# Fitting a helical minibinder to methionyl-tRNA formyltransferase

A tyrosine sits in a loop of methionyl-tRNA formyltransferase from Bacillota, offering a binder both an aromatic ring and a hydrogen-bonding hydroxyl. It belongs to a site that also takes in several strands bearing hydrophobic side chains. Our starting binder is a helical miniprotein of 69 residues.

Target sequence: MRIVWIGFHEEGIKALEGVLSERIKIHALITLNQLKMKERSASTHAYRSICERNGISYYEVDSIKSETAYNLLKNEKPDLVIVLGWSEILPARLLEIPSIGTVGTHAAMLPHNRGSAPVNWAILRGETTGGNTLMWLNEKVDSGKMIEQISFPITIYDTCKTVYDKVSKTNDRMIRNLIARLLTGEKVPGKILPELQEELLPRRKPKDGLICWEQPAKQIYDFVRALTEPYPGAFSYLNGDKWMIWKCSFLSEISLMKRPGEIIGNIYSTEKYSGGIAVACSSGMICIHEMENEAYGKIGGKEIIELGLKGIFEQ

Starting binder: EEEEEELQREYIKMFLNIFKSVLKMIKDLSEEERKELKEKAIKDLEKHVKEFGFDSNYLLEAYKLILEE

The structures and outcomes here are all predictions, with no affinity measurements behind them. Each round makes one or two swaps in the template, meaning the best design so far. Residues numbered up to 69 belong to the binder, and all higher numbers, including that loop's Tyr157, belong to the target.

## The hydrophobic strands

Round 1 puts leucine in place of Val22 and arginine in place of Lys43. Val22, on the binder's first helix, rests against Met285, while Lys43, on the second, forms a salt bridge with Glu253. The modelled interaction gets weaker, and the template stays. Leu22 reaches no partner beyond Met285, and Arg43 keeps the positive charge but lets go of Glu253. Either swap could be responsible.

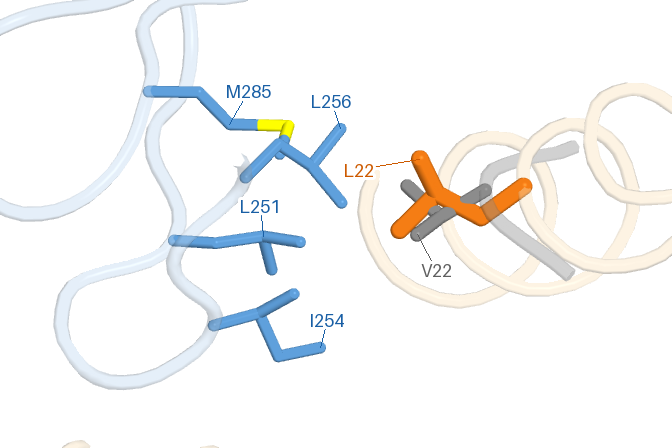
Leucine (orange) in place of Val22 (gray), with target residues Leu251, Ile254, Leu256 and Met285 in blue. Only one of the repeated predictions is pictured each time, with dashes for its possible hydrogen bonds; the discussion ignores those that don't recur across predictions.

Round 2 tries leucine in place of Ile18 and asparagine in place of Lys43, the partner of Glu253. From the first helix, Ile18 nestles against Leu251, Ile267 and Cys287. The pair is predicted to stabilize the complex, and both swaps enter the template.

The binder shifts, and Leu18 adds Phe250 to its neighbours, while Asn43 makes no lasting contact. Leucine branches farther from the backbone than isoleucine, which may suit both this hydrophobic patch and the helix, though the two swaps cannot be credited separately.

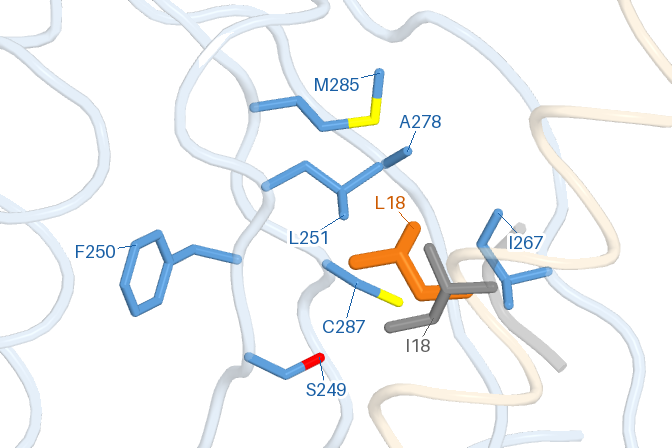
Leucine in place of Ile18, among target residues including Phe250, Leu251, Ile267 and Cys287.

## The tyrosine loop and the binder's flank

In round 3, the swap is lysine in place of Tyr11, a first-helix residue that lies against Tyr157, Tyr221 and Ser249 and hydrogen-bonds to the backbone of Phe250. The modelled interaction gets much weaker, so tyrosine stays. Of those partners, Lys11 keeps only Tyr157, and its charge ends up near Lys247. Losing the ring's broad contact while adding repulsion probably explains the drop.

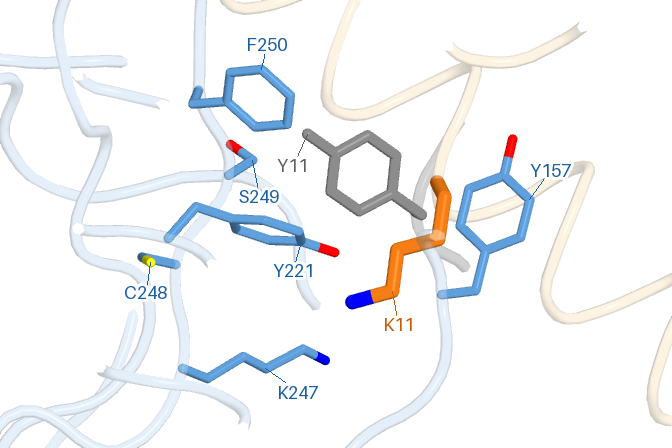
Lysine in place of Tyr11, with target residues including Tyr157, Tyr221, Lys247 and Phe250.

Round 4 puts leucine in place of Glu51, a binder loop residue with no consistent target partner. The modelled interaction gets stronger, and Leu51 is carried forward. It has no regular partner either, but Glu4 and Gln8 on the first helix now hydrogen-bond to Tyr157. The benefit may be indirect, with the loss of a charge changing how the binder settles.

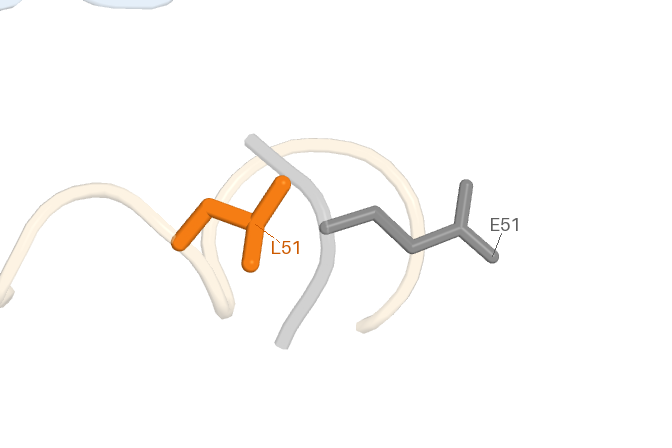
Leucine in place of Glu51, with the old binder overlaid on the new pose and no target residue near enough to draw.

## Across the central face

Round 5 combines lysine in place of Leu37 with lysine in place of Asn43, both on the second helix. Leu37 leans on Ile254, whereas Asn43 has no settled contact. Together they are predicted to destabilize the complex, and neither is kept.

Lys37 still meets Ile254 and adds a hydrogen bond to the backbone of Ser255, and Lys43 touches Glu253. However, Glu4 loses its hydrogen bond to Tyr157 and Leu7 slips off that ring, which may outweigh the local gains.

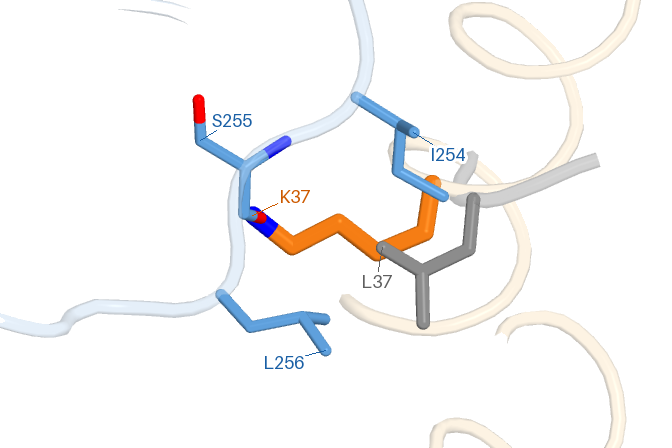
Lysine in place of Leu37 beside the target's Ile254, Ser255 and Leu256, with the old binder overlaid on the new pose.

Round 6 brings lysine in place of Leu18 and tyrosine in place of Phe52. Leu18 is surrounded by Phe250, Leu251, Ile267, Met285 and Cys287, and the loop residue Phe52 covers Thr128, Ile154, Thr155 and Ile156. A much weaker modelled interaction rules the pair out.

Lys18 hydrogen-bonds to Ser249 and the Phe250 backbone but gives up Ile267 and Met285, while Tyr52 retains only Ile156. Burying a charge among hydrophobic groups is a likely cost, although the reduced packing at position 52 could matter too.

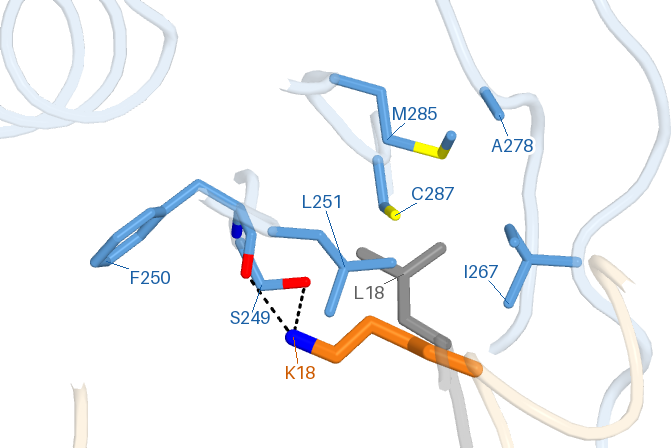
Lysine in place of Leu18, with target residues including Ser249, Phe250, Leu251 and Cys287.

## The rim and the second helix

Round 7 tests tyrosine in place of Leu29, which sits in a binder loop without a regular target contact. The swap is predicted to destabilize the complex and is dropped. Tyr29 only grazes Leu256, apparently too little to make up for Glu4 and Leu7 parting from Tyr157.

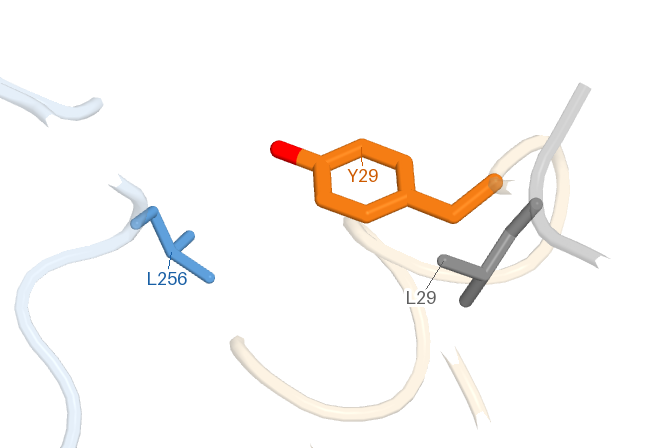
Tyrosine in place of Leu29 near the target's Leu256, with the old binder overlaid on the new pose.

Round 8 puts valine in place of Lys13, whose side chain extends from the first helix to form a salt bridge with Glu271. The modelled interaction weakens sharply, and the template keeps its lysine. Val13 merely brushes Glu271 and Ser274, and Asn17 loses its hydrogen bond to the Tyr268 backbone. The missing charge pair is a plausible cause, perhaps compounded by valine's low preference for helices.

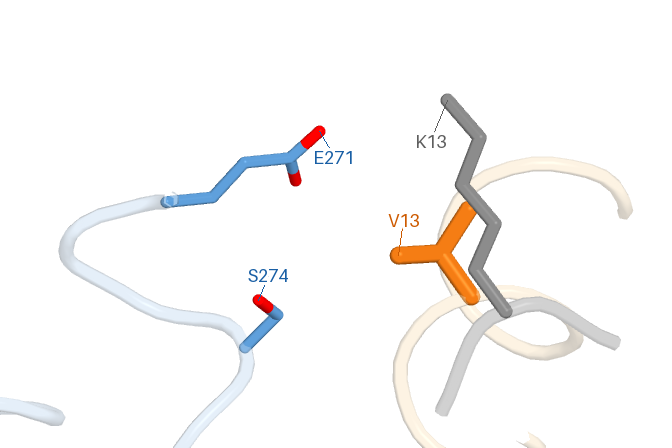
Valine in place of Lys13, beside the target's Glu271 and Ser274.

For round 9, the swap is leucine in place of Glu46, a second-helix residue that does not steadily engage the target. The modelled interaction gets weaker, so Glu46 remains. Leu46 finds no partner either, and the local contacts offer no explanation. The same chemical change helped at position 51, so its effect evidently depends on the setting.

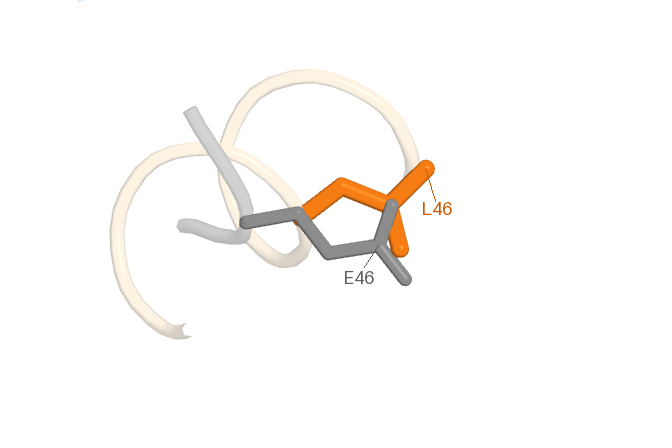
Leucine in place of Glu46, with the old binder overlaid on the new pose and no target residue within drawing range.

Round 10 pairs tyrosine in place of Leu29 with glutamine in place of His48. Leu29 has no fixed partner, but His48, on the second helix, touches Ile156, Lys218 and Phe250. The prediction is a less stable complex, and both swaps are discarded. Tyr29 skims Leu256, and Gln48 hardly reaches Phe250 and Leu251. A flexible amide may fill this space less well than a flat ring, though Tyr29 is already unfavorable alone.

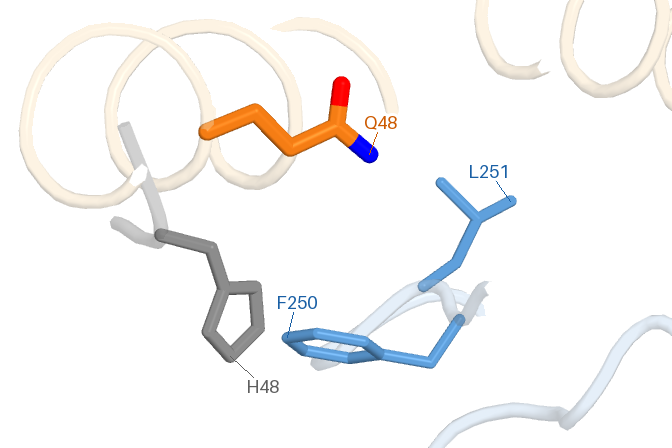
Glutamine in place of His48 near the target's Phe250 and Leu251, with the old binder overlaid on the new pose.

Round 11 introduces valine in place of Leu45, another second-helix position without a persistent target contact. This is predicted to destabilize the complex greatly, and leucine stays. Val45 also lacks a target partner, so direct contacts do not account for the result. The smaller, beta-branched side chain may support the helix or the binder's own packing less well.

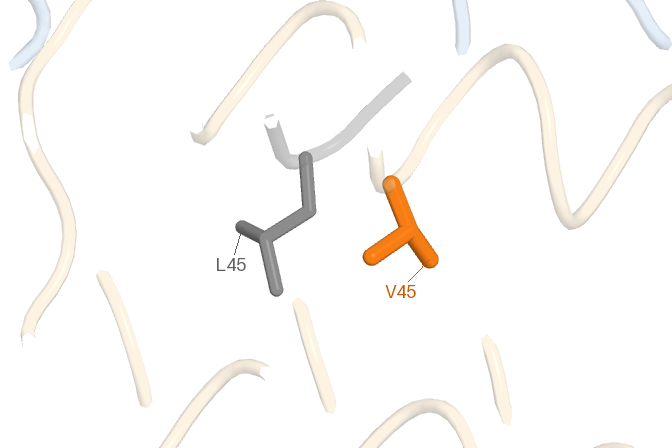
Valine in place of Leu45, with no target residue close enough to show.

## Along the first helix

Round 12 takes valine in place of Lys13, the salt-bridge partner of Glu271, together with tyrosine in place of Leu29, the unengaged loop residue. The modelled interaction gets weaker, leaving the template unchanged. Val13 rests on Glu271 but cannot pair with its charge, and Tyr29 again just brushes Leu256. The setback is smaller than with Val13 alone, suggesting that the effects of swaps do not simply add.

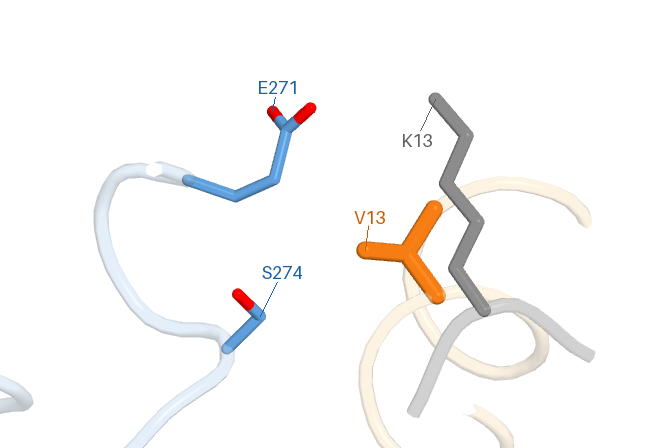
Valine in place of Lys13, shown with the target's Glu271 and Ser274.

Round 13 uses arginine in place of Gln8 and isoleucine in place of Leu65. Gln8 lies against Tyr157 and hydrogen-bonds to it, while Leu65, on the third helix, has no regular target contact. The swaps are predicted to destabilize the complex and are set aside. Arg8 still touches Tyr157 but without the hydrogen bond, and Ile65 gains no partner. That lost bond may matter, as might a change within the binder's fold.

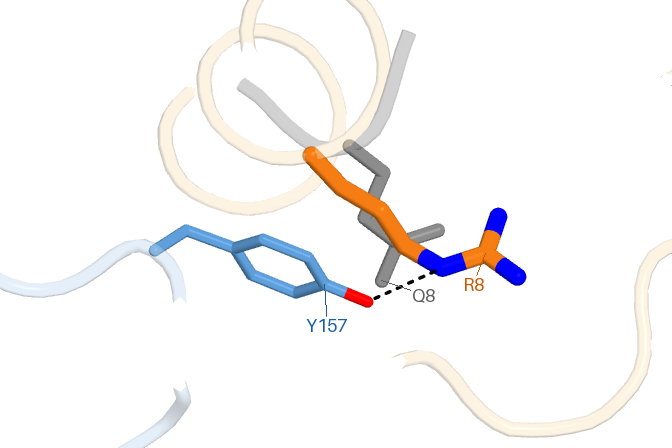
Arginine in place of Gln8, next to the target's Tyr157.

Round 14 changes two first-helix aromatics, with phenylalanine in place of Tyr11 and tryptophan in place of Phe19. In this template Tyr11 contacts Ile156, Tyr157 and Phe250, and Phe19 meets Ile254. The modelled interaction becomes far weaker, and neither swap survives.

Phe11 holds on to Ile156 alone, while Trp19 spans Leu251 and Ile254. The tyrosine hydroxyl may help position its ring, or the bulkier tryptophan may displace the helix. This round cannot tell the two apart.

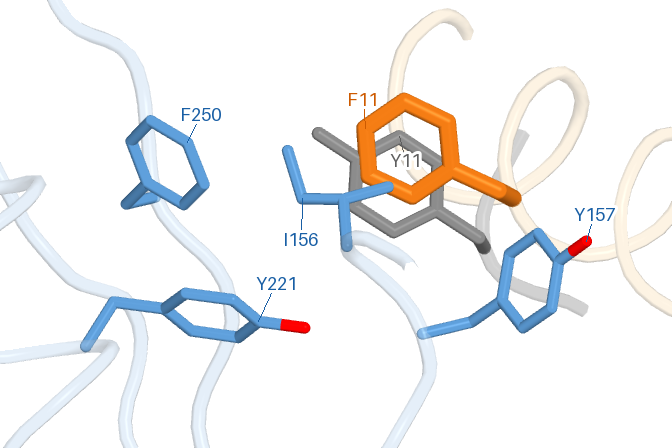
Phenylalanine in place of Tyr11, with the target's Ile156, Tyr157, Tyr221 and Phe250.

Round 15 puts histidine in place of Ser21, a small first-helix residue tucked against Ile267. The complex is predicted to lose stability, so serine remains. His21 keeps Ile267, touches Tyr268 and hydrogen-bonds to its backbone. Elsewhere, Tyr11 leaves Ile156, Met14 leaves Ser249 and Phe19 leaves Ile254, so making room for the ring may disturb the fit along the helix.

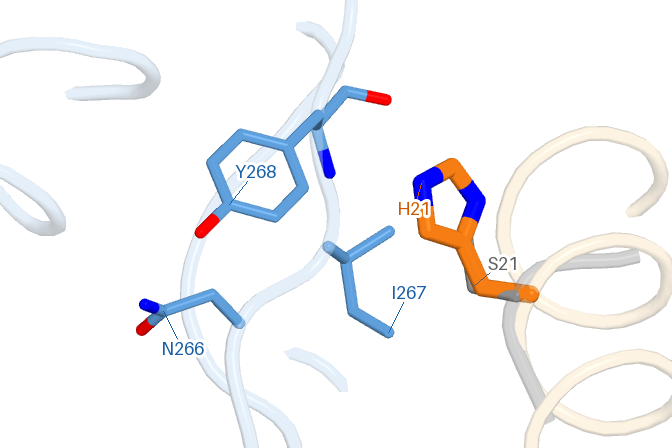
Histidine in place of Ser21, alongside the target's Asn266, Ile267 and Tyr268.

Round 16 joins arginine in place of Gln8 with valine in place of Lys13, altering the residues that bond to Tyr157 and Glu271 respectively. The modelled interaction gets weaker, and the template holds. Arg8 lies on Tyr157 without a hydrogen bond, and Val13 makes only glancing contact with Ser274. Losing both polar links is a reasonable explanation, though it leaves unclear why Val13 alone fares worse.

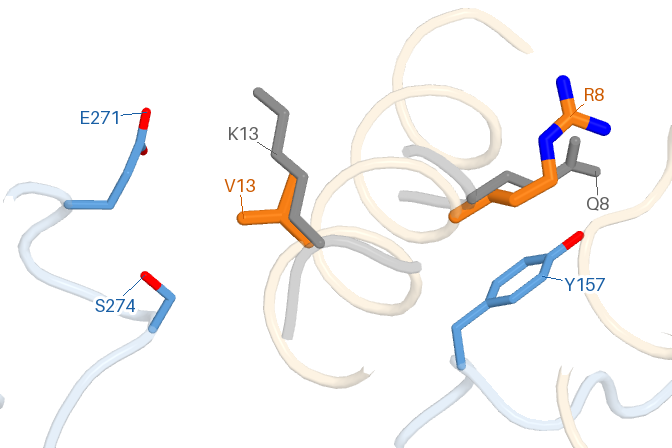
Arginine in place of Gln8 and valine in place of Lys13, with the target's Tyr157, Glu271 and Ser274.

Round 17 has valine in place of Lys13 and asparagine in place of Ser21, whose partners are Glu271 and Ile267 respectively. The combination is predicted to destabilize the complex severely and is not adopted. Val13 touches Glu271, and Asn21 keeps Ile267 while adding a hydrogen bond to the Tyr268 backbone. That bond seems insufficient to offset the lost salt bridge and the departure of Glu4 and Leu7 from Tyr157.

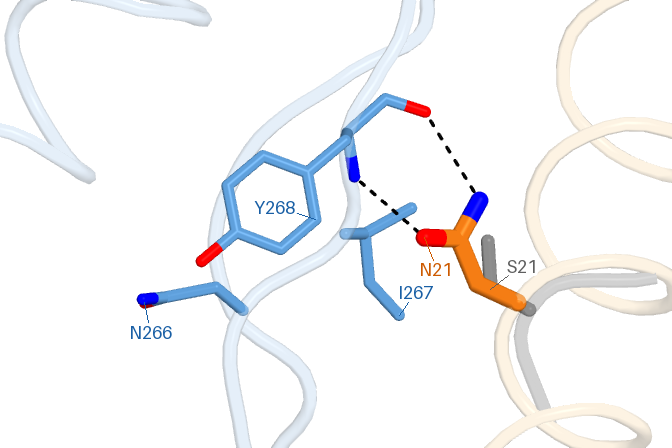
Asparagine in place of Ser21, near the target's Asn266, Ile267 and Tyr268.

## The whole interface

The best design overall is the template from round 4. It carries leucine in place of Ile18, asparagine in place of Lys43 and leucine in place of Glu51. Its modelled interaction is stronger than the starting binder's, and its interface is predicted with confidence.

Final binder: EEEEEELQREYIKMFLNLFKSVLKMIKDLSEEERKELKEKAINDLEKHVKLFGFDSNYLLEAYKLILEE

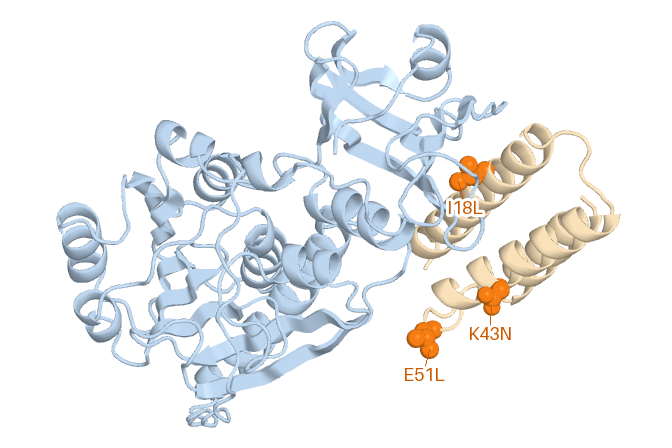
The final complex, with the target in pale blue, the binder in pale orange and the side chains that differ from the start as orange spheres.

The predictions favor a first helix with a hydrophobic centre. Leu18 sits among Phe250, Leu251, Ile267, Met285 and Cys287, flanked by Met14, Phe15, Phe19 and Val22, with a small serine at position 21. Around the target's Ile156, the preferred design presents the rings of Tyr11, His48 and Phe52, although the latter two were changed only alongside other swaps.

Around that centre, the models favor matched polar partners: Glu4 and Gln8 hydrogen-bonding to Tyr157, and a positive Lys13 facing Glu271. On the second helix, the unaltered Asp44 and Lys47 hold the loop at Ser252 and Glu253, while a salt bridge from position 43 appears dispensable. Leucine is preferred at positions 45 and 51 even without steady target contact.

The predictions argue against lysine in the hydrophobic centre or at position 11 near Lys247, valine at helical positions 13 and 45, and larger side chains at positions 21 and 29. On this target, a new local contact seems worth little if the rest of the first helix loses its fit.